Mutating a minibinder against a Gemmatimonadota protein

A tryptophan on one of the target's helices was the landmark of this binding site, with binder side chains gathered around its broad indole ring. The target was a twin-arginine translocation signal domain-containing protein from Gemmatimonadota, possibly a single domain of it, and the binder was a 63-residue miniprotein.

Target sequence: MPFSRRDFLSSLGVGAVAAANGVPLHGAVTPPEHLVPIAGDWDVSWVDRVKGKAKAVFDSPDIHDGAGMFRAIIWRENYKTIYGTPIDELSSVLVIRHSAIPMVMSDAFWAEYKLGKVEKIKDQQTKKWTEVNPFRVAPAGTPPQWAGYTLEAFLKSGGIILACNMAFGQMVGMVAEKHKLKQDEARTKALEGLIPGVILQPSGVFGVMRAQQAGCSYMVAS

Starting binder sequence: MKEKPDFIVAFQEGMSAFMEANGVDPAKLDLDDKKTAKVYLEGQQDFAEKYKKEFPEDGLWDF

A model of the two together, with the target as the first chain:
Amino acid sequence: MPFSRRDFLSSLGVGAVAAANGVPLHGAVTPPEHLVPIAGDWDVSWVDRVKGKAKAVFDSPDIHDGAGMFRAIIWRENYKTIYGTPIDELSSVLVIRHSAIPMVMSDAFWAEYKLGKVEKIKDQQTKKWTEVNPFRVAPAGTPPQWAGYTLEAFLKSGGIILACNMAFGQMVGMVAEKHKLKQDEARTKALEGLIPGVILQPSGVFGVMRAQQAGCSYMVAS
Amino acid sequence: MKEKPDFIVAFQEGMSAFMEANGVDPAKLDLDDKKTAKVYLEGQQDFAEKYKKEFPEDGLWDF
């Protein structure tokens, strides 16, 4: 199992959250016996956040201009606009996996490892390869009413982002190559570049399937 | 071929133009207002159709 000491400590919330997984006493949900974790340090506390009147998981294996992110956001907006459903009654789970993994990395990581050039994504203003993560926050000058089609806005509004640890290994590999680090050291450094609030899962497929077991409908999102 | 714009930027511009043409100020995007919500939903349909015609090889039109 490719756990590092840092990964164990980074998932300290999983170890500190008892069988209730941080769910408030009112509305607490005890998982079925076959879904109680028995090993490992993977943070599955997000499962208890999958609740409300409608639940969906958006499977995003490709960047594709942020298609998976956009669909996860629009889905909640459409329930709100069509049915009047409050956002807090809508659970949207975005799973970033495979070649989409750069989307979960910080601006500093995008700049240092030239992810704009790697992914062939240009800054709208300079027309050069972007030196920031264009999915994290809206570019400067974006009108405020259009600034919310982003990962950080999605998280702030209660969206759940899961990321595939196997795919994250690609980011670890970039760190190890550039800095001539051992895998454990490279992983520690790569984790510093993960967008806060993104939850690594052992694989994106596990995240997608576990969300469905929590009641999510499934969407091919990218 | 024609250069594809950033999808989110194209969406903002297309939606703003549609909302303006339908009597809704795009700077006051309030999805709790019924008129705004209706025009916004109609704008999504209009944008999707135009985007599909302009960039038929890009699958983002069915969001």

Every structure described here, and every gain or loss in binding, was estimated by computation rather than measured.

That tryptophan, Trp146, formed an aromatic surface with the target's Phe70 and Tyr149, and the binder's first helix lay against it. The binder's second helix met target residues Glu77, Asn78, Thr81 and Ile82, while its C-terminal loop reached His64, Arg71 and Ile74. Each step below mutated the working design, meaning the best binder up to that point. All mutations were in the binder, and every residue numbered 64 or higher belongs to the target.

1. Phenylalanine 63 to tryptophan had a negative predicted binding outlook compared with the starting design. Phe63, the binder's last residue, rested against the target's Phe70 and Ile74, and tryptophan kept the same partners. Binder Gln44 even gained a contact with Ile74, so the contacts did not explain the decline. The larger ring may simply have fitted less comfortably, and Phe63 stayed.

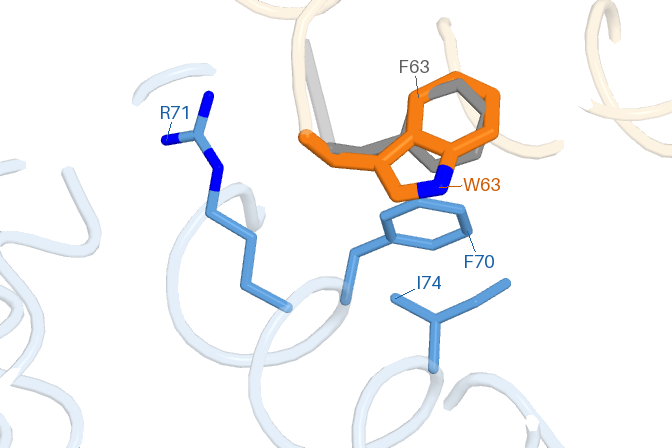
Phenylalanine 63 to tryptophan near target Phe70, Arg71 and Ile74, with the old side chain in gray, the new one in orange and target residues in blue. Here and below, any dashes link polar atoms that lie close in one sampled model; a bond that most other predictions lack is treated as absent in the text.

2. Carrying aspartate 58 to glutamate, the binder was predicted to be weaker than the working design. In the C-terminal loop, Asp58 had hydrogen-bonded to the target's His64 while sitting near the like charge of Asp65. Glutamate, with the same charge and one more methylene, made no lasting contact with the target. Its extra reach probably spoiled the hydrogen bond's geometry, and it was dropped.

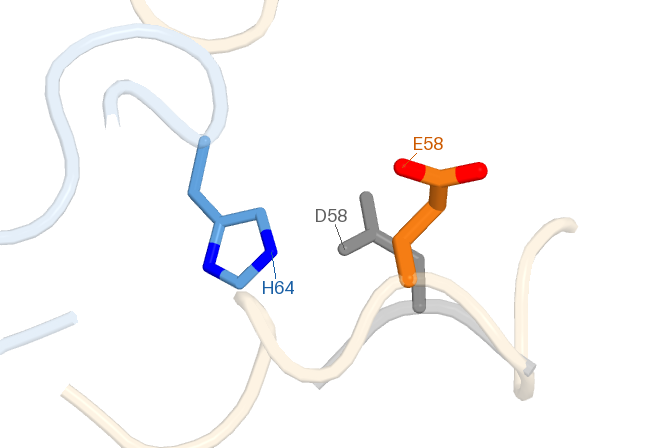
Aspartate 58 to glutamate, shown with target His64.

3. With phenylalanine 11 to lysine, leucine 29 to alanine and aspartate 58 to asparagine, the variant's computed affinity decreased sharply. Phe11, on the first helix, had nestled among the target's Phe70, Trp146 and Tyr149, and the loop residue Leu29 had touched Gln145 and Trp146. The mutant could not be placed reliably on the target. Burying a charge among aromatic rings was a plausible cause, but trimming Leu29 or neutralizing Asp58 could have contributed.

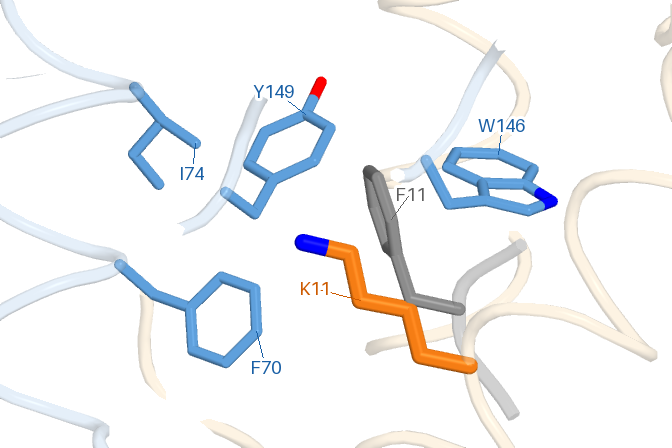
Phenylalanine 11 to lysine among target Phe70, Ile74, Trp146 and Tyr149.

4. The mutant combining phenylalanine 11 to tyrosine, leucine 41 to phenylalanine and phenylalanine 63 to tryptophan frankly looked like a large setback in predicted binding. No dependable binding arrangement emerged. Each mutation enlarged a side chain that already lay against the target, including Leu41, which met Thr81 and Ile82 from the second helix. Crowding was a reasonable inference, though it could not be pinned on one position.

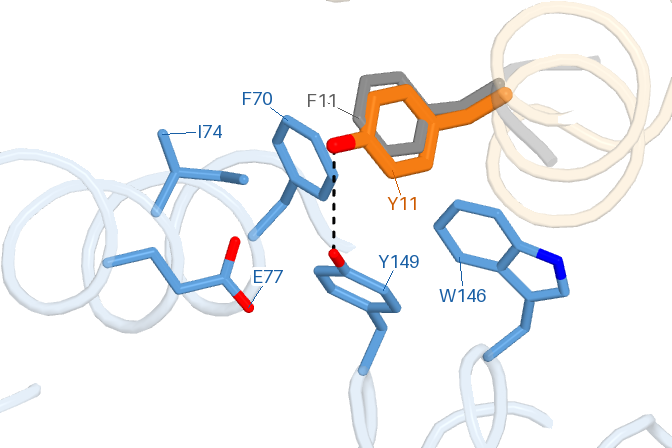
Phenylalanine 11 to tyrosine, with target Phe70, Glu77, Trp146 and Tyr149.

5. For leucine 31 to serine, tyrosine 40 to glutamate and aspartate 62 to serine, the modelled binding outlook was strongly negative. Binder Tyr40 had hydrogen-bonded to the target's Glu77 and Tyr149 while leaning on Trp146. In the loops, Leu31 had touched Glu77 and Thr81, and Asp62 had formed a salt bridge with Arg71. The new complex was too uncertain to read, but these side chains were all gone, and Glu40 may also have repelled Glu77.

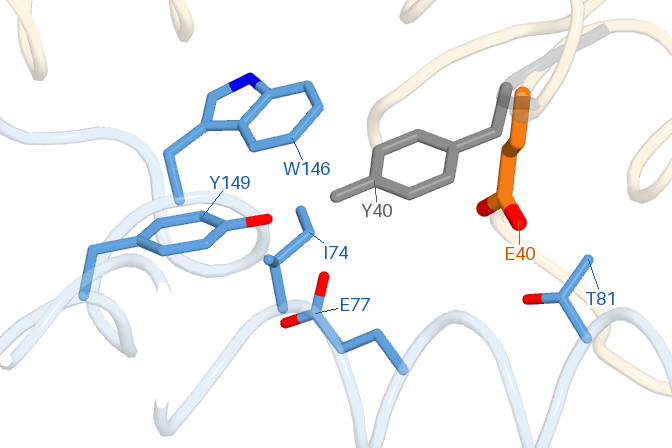
Tyrosine 40 to glutamate beside target Glu77, Thr81, Trp146 and Tyr149.

6. Carrying phenylalanine 11 to glutamate alone, the binder was expected to be far weaker than the working design. The ring that had met the target's Phe70, Trp146 and Tyr149 became a carboxylate, and no convincing complex was found. Because this mutation stood alone, it showed that a change at position 11 was enough to unsettle the model. A charge is costly to pull out of water, and this aromatic surface probably offered little in return.

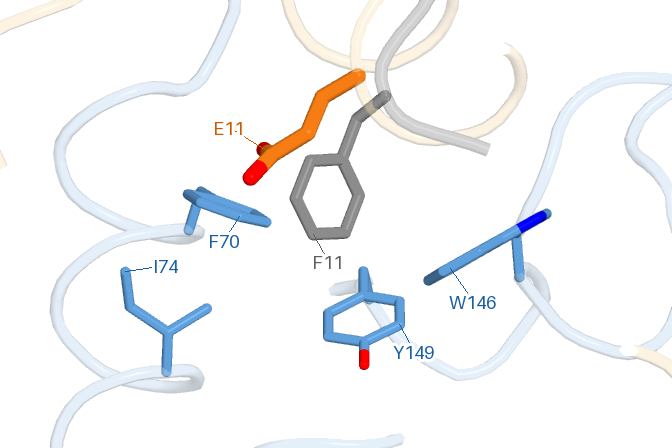
Phenylalanine 11 to glutamate among target Phe70, Ile74, Trp146 and Tyr149.

7. After glutamine 12 to phenylalanine, leucine 29 to threonine and phenylalanine 63 to glutamate, predicted affinity for the target decreased. Gln12, on the first helix, had lain against the target's Trp146, as had Leu29, while Phe63 had covered Phe70 and Ile74. The variant's position on the target was uncertain. Making two hydrophobic residues polar may have done the harm, so the result said little about position 12 itself. The starting sequence remained the working design.

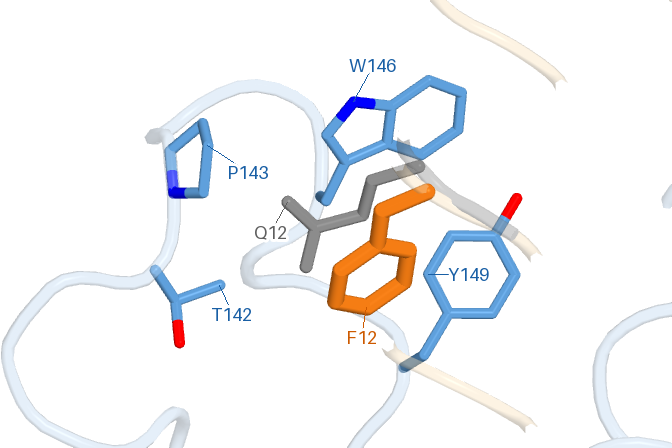
Glutamine 12 to phenylalanine near target Thr142, Pro143, Trp146 and Tyr149.

8. The mutant with isoleucine 8 to phenylalanine and valine 9 to tyrosine looked like an improvement in predicted binding. On the first helix, Phe8 kept isoleucine's contacts with the target's Phe70 and Tyr149 and also reached Met69. Tyr9 settled against Gln124, which valine had only grazed. Elsewhere, binder Tyr40 gained packing against Glu77, and Leu60 drew away from His64 and Asp65. The rings probably filled space that the smaller side chains had left open. Both mutations entered the working design and shared the credit.

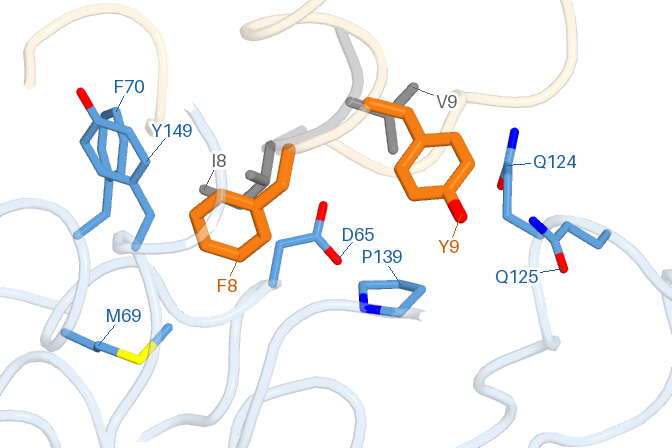
Isoleucine 8 to phenylalanine and valine 9 to tyrosine, with target Met69, Phe70, Gln124 and Tyr149.

9. Phenylalanine 7 to histidine, alanine 37 to valine and leucine 60 to phenylalanine gave a strongly negative computed binding outlook. His7, on the first helix, made hydrogen bonds involving backbone atoms with the target's His64 and Asp65, but gave up Phe70. Val37 touched Thr81 as alanine had, and loop position 60 switched from Ala67 to Phe70. Meanwhile binder Phe8 moved from Met69 and Phe70 to Pro139 and Thr142, and Leu41 lost Ile82. The new polar contacts apparently did not make up for the disturbed packing.

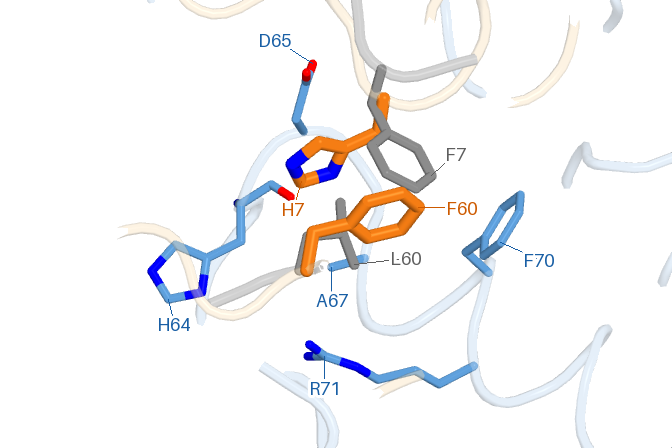
Phenylalanine 7 to histidine and leucine 60 to phenylalanine, with target His64, Asp65, Ala67 and Phe70.

10. Carrying phenylalanine 8 to tryptophan, the binder was modelled as weaker than the working design. Phe8 had touched the target's Met69, Phe70 and Tyr149, whereas Trp8 kept only Tyr149, although binder Leu60 regained His64 and Asp65. The indole was perhaps too bulky to sit where the phenyl ring had, a reminder that a larger side chain need not cover more of the target.

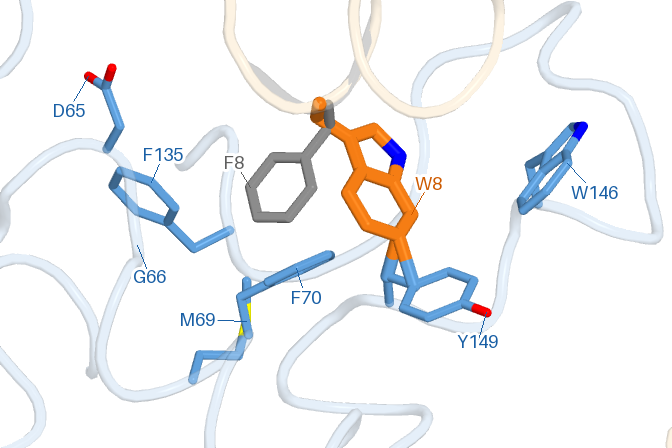
Phenylalanine 8 to tryptophan near target Met69, Phe70, Trp146 and Tyr149.

11. The glutamine 12 to methionine variant's predicted affinity increased. Met12 preserved glutamine's contact with the target's Trp146 and extended to Pro143. One helical turn away, binder Phe8 exchanged Met69 and Phe70 for Trp146. Methionine is about as long as glutamine but lacks the polar amide, which likely made it a better neighbor for the tryptophan and proline rings. The mutation was carried forward.

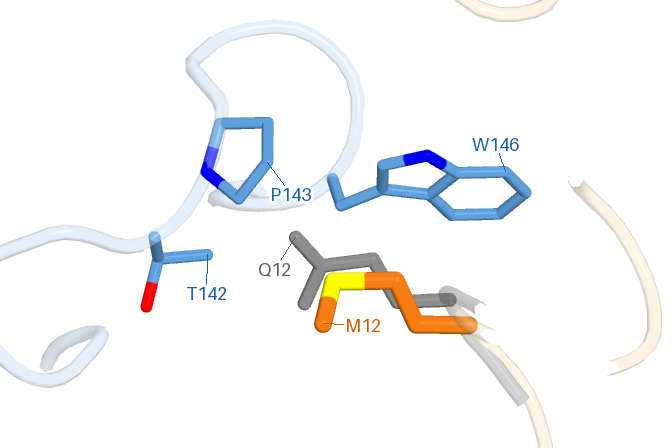
Glutamine 12 to methionine beside target Thr142, Pro143 and Trp146.

12. The mutant with proline 5 to histidine, phenylalanine 8 to lysine and serine 16 to alanine looked like a long stride backward in computed binding. Loop position 5 only brushed the target's Asp65, before and after. Lys8 kept Tyr149 and hydrogen-bonded to the backbone of Pro134 but left Trp146, and Ala16 could not make serine's hydrogen bond to that tryptophan. Binder Lys4 also lost its salt bridge with Asp65. A poorer fit around Trp146 was one plausible cause, despite a new backbone hydrogen bond to it from binder Pro26.

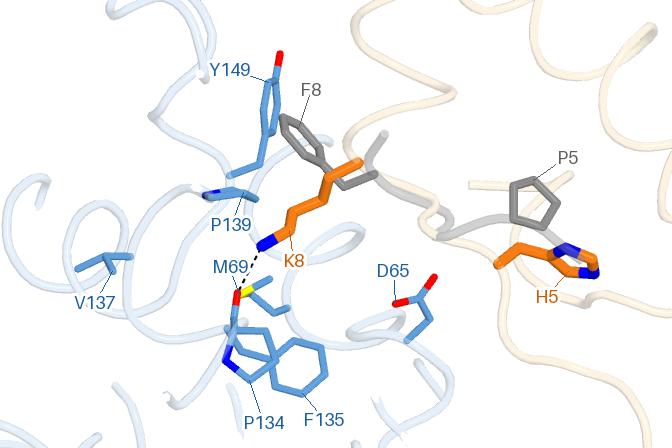
Phenylalanine 8 to lysine and proline 5 to histidine, with target Asp65, Pro134 and Tyr149.

13. For phenylalanine 11 to methionine, the predicted binding outlook was negative. In the working design, Phe11 pressed against the target's Phe70 and Trp146, but Met11 merely skimmed Trp146. Binder Phe8 regained Phe70, while Asp58 lost its hydrogen bond to His64. The penalty was milder than with glutamate, suggesting that this position needed both a nonpolar side chain and the broad face of a ring.

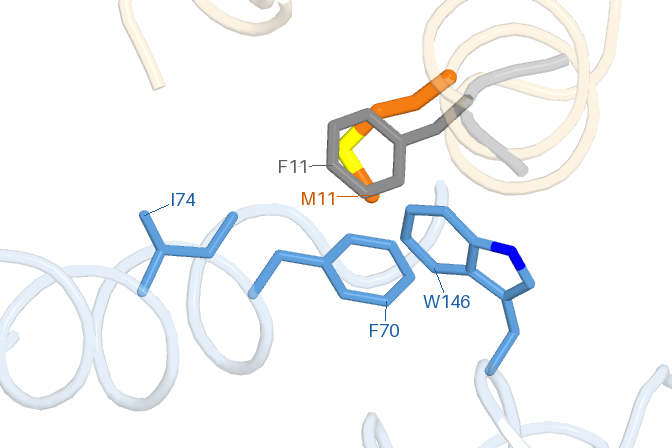
Phenylalanine 11 to methionine near target Phe70, Ile74 and Trp146.

14. Carrying aspartate 6 to glutamate, leucine 29 to glutamine and phenylalanine 63 to leucine, the binder was predicted to be much weaker than the working design. All three lay in loops. Glu6 traded aspartate's contact with the target's Gln124 for glancing ones, Gln29 kept Gln145 and Trp146, and Leu63 held Ile74 but no longer reached Phe70. Binder Phe8 gained contacts, yet the salt bridge from Lys4 to Asp65 disappeared. Loosening at both ends of the chain may have been responsible.

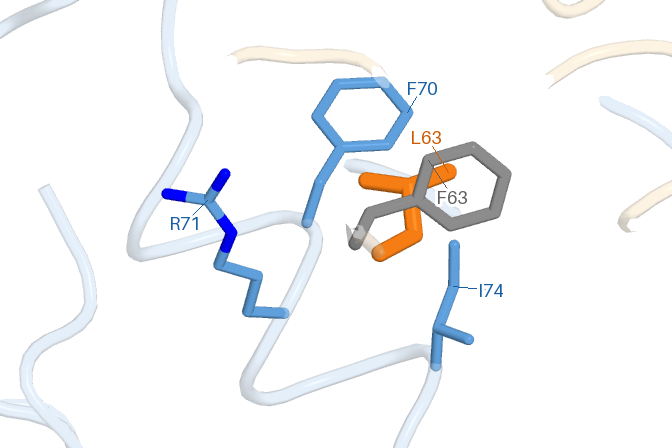
Phenylalanine 63 to leucine beside target Phe70, Arg71 and Ile74.

15. With serine 16 to aspartate, tryptophan 61 to tyrosine and aspartate 62 to glutamate, the variant's modelled affinity increased. Ser16 had hydrogen-bonded to the target's Trp146, whereas Asp16 bonded to both Gln145 and Trp146 and also lay against the tryptophan. Position 61 made no sustained target contact in either form, and Glu62 replaced the salt bridge to Arg71 with a backbone hydrogen bond. Binder Phe8 recovered Phe70, while Met12 lost Pro143, Pro26 lost Gln145 and Leu29 lost Trp146. Asp16 offered the most visible explanation, but it was not tested alone. All three mutations were kept.

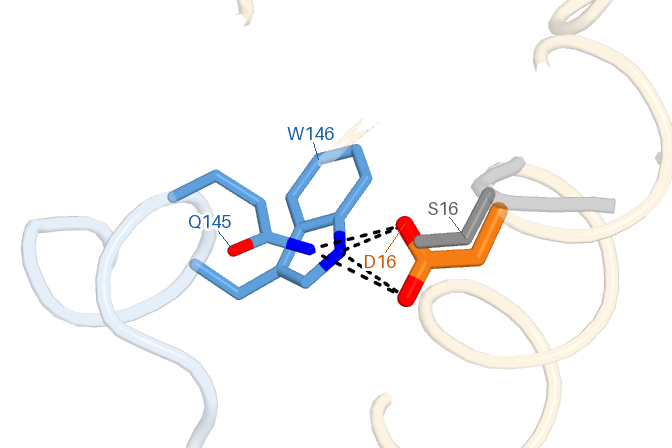
Serine 16 to aspartate, shown with target Gln145 and Trp146.

16. The phenylalanine 8 to tyrosine mutant honestly looked like a major loss in predicted binding. Phe8 had lain against the target's Phe70, Trp146 and Tyr149. Tyr8 kept the latter two and added a hydrogen bond to the backbone of Trp146, but left Phe70. Accommodating the hydroxyl may have shifted the ring or cost more in lost hydration than the bond repaid. Like tryptophan and lysine at this position, tyrosine brought extra length and a polar group to a spot that seemed to suit a plain phenyl ring.

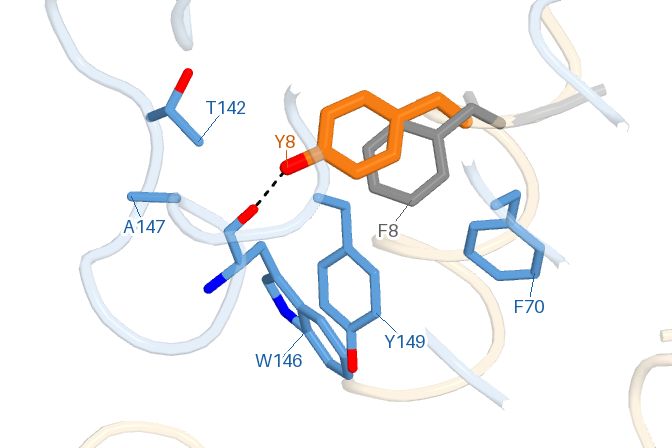
Phenylalanine 8 to tyrosine near target Phe70, Thr142, Trp146 and Tyr149.

The best design overall came from step 15 and was predicted to bind far better than the starting binder. It carried isoleucine 8 to phenylalanine, valine 9 to tyrosine, glutamine 12 to methionine, serine 16 to aspartate, tryptophan 61 to tyrosine and aspartate 62 to glutamate, and its interface was modelled with confidence.

Final binder sequence: MKEKPDFFYAFMEGMDAFMEANGVDPAKLDLDDKKTAKVYLEGQQDFAEKYKKEFPEDGLYEF

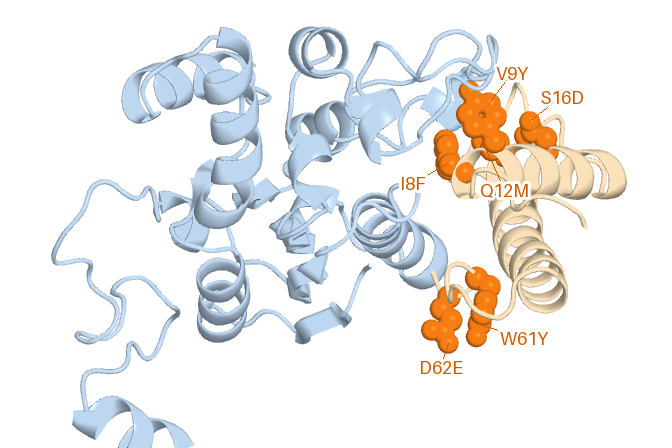
The whole final complex, with the target in pale blue, the binder in pale orange and the side chains that differ from the start as orange spheres.

The predictions favored a binder whose first helix covered the target's Phe70, Trp146 and Tyr149 with well-fitted nonpolar side chains. That meant phenylalanine at binder positions 8 and 11 and methionine at 12, each supported by single mutations, with Phe7, Met15 and Met19 completing the surface. Tyrosine at 9 against Gln124 and aspartate at 16, hydrogen-bonding to Gln145 and Trp146, were also favored, though only in combination with other mutations.

Beyond that helix, the favored design kept Tyr40 bonded to the target's Glu77 and Tyr149, Leu41 against Thr81 and Ile82, Gln44 bonded to Asn78, and Phe63 over Phe70 and Ile74. Salt bridges joined binder Lys4 and Asp32 to target Asp65 and Lys80, respectively. Of these positions, only 63 was tested alone.

The predictions argued against a charge or the loss of the ring at binder position 11, a larger or more polar ring at 8, tryptophan at 63 and a longer acid at 58. They also gave no reason to trade well-fitted aromatic packing for an extra hydrogen bond.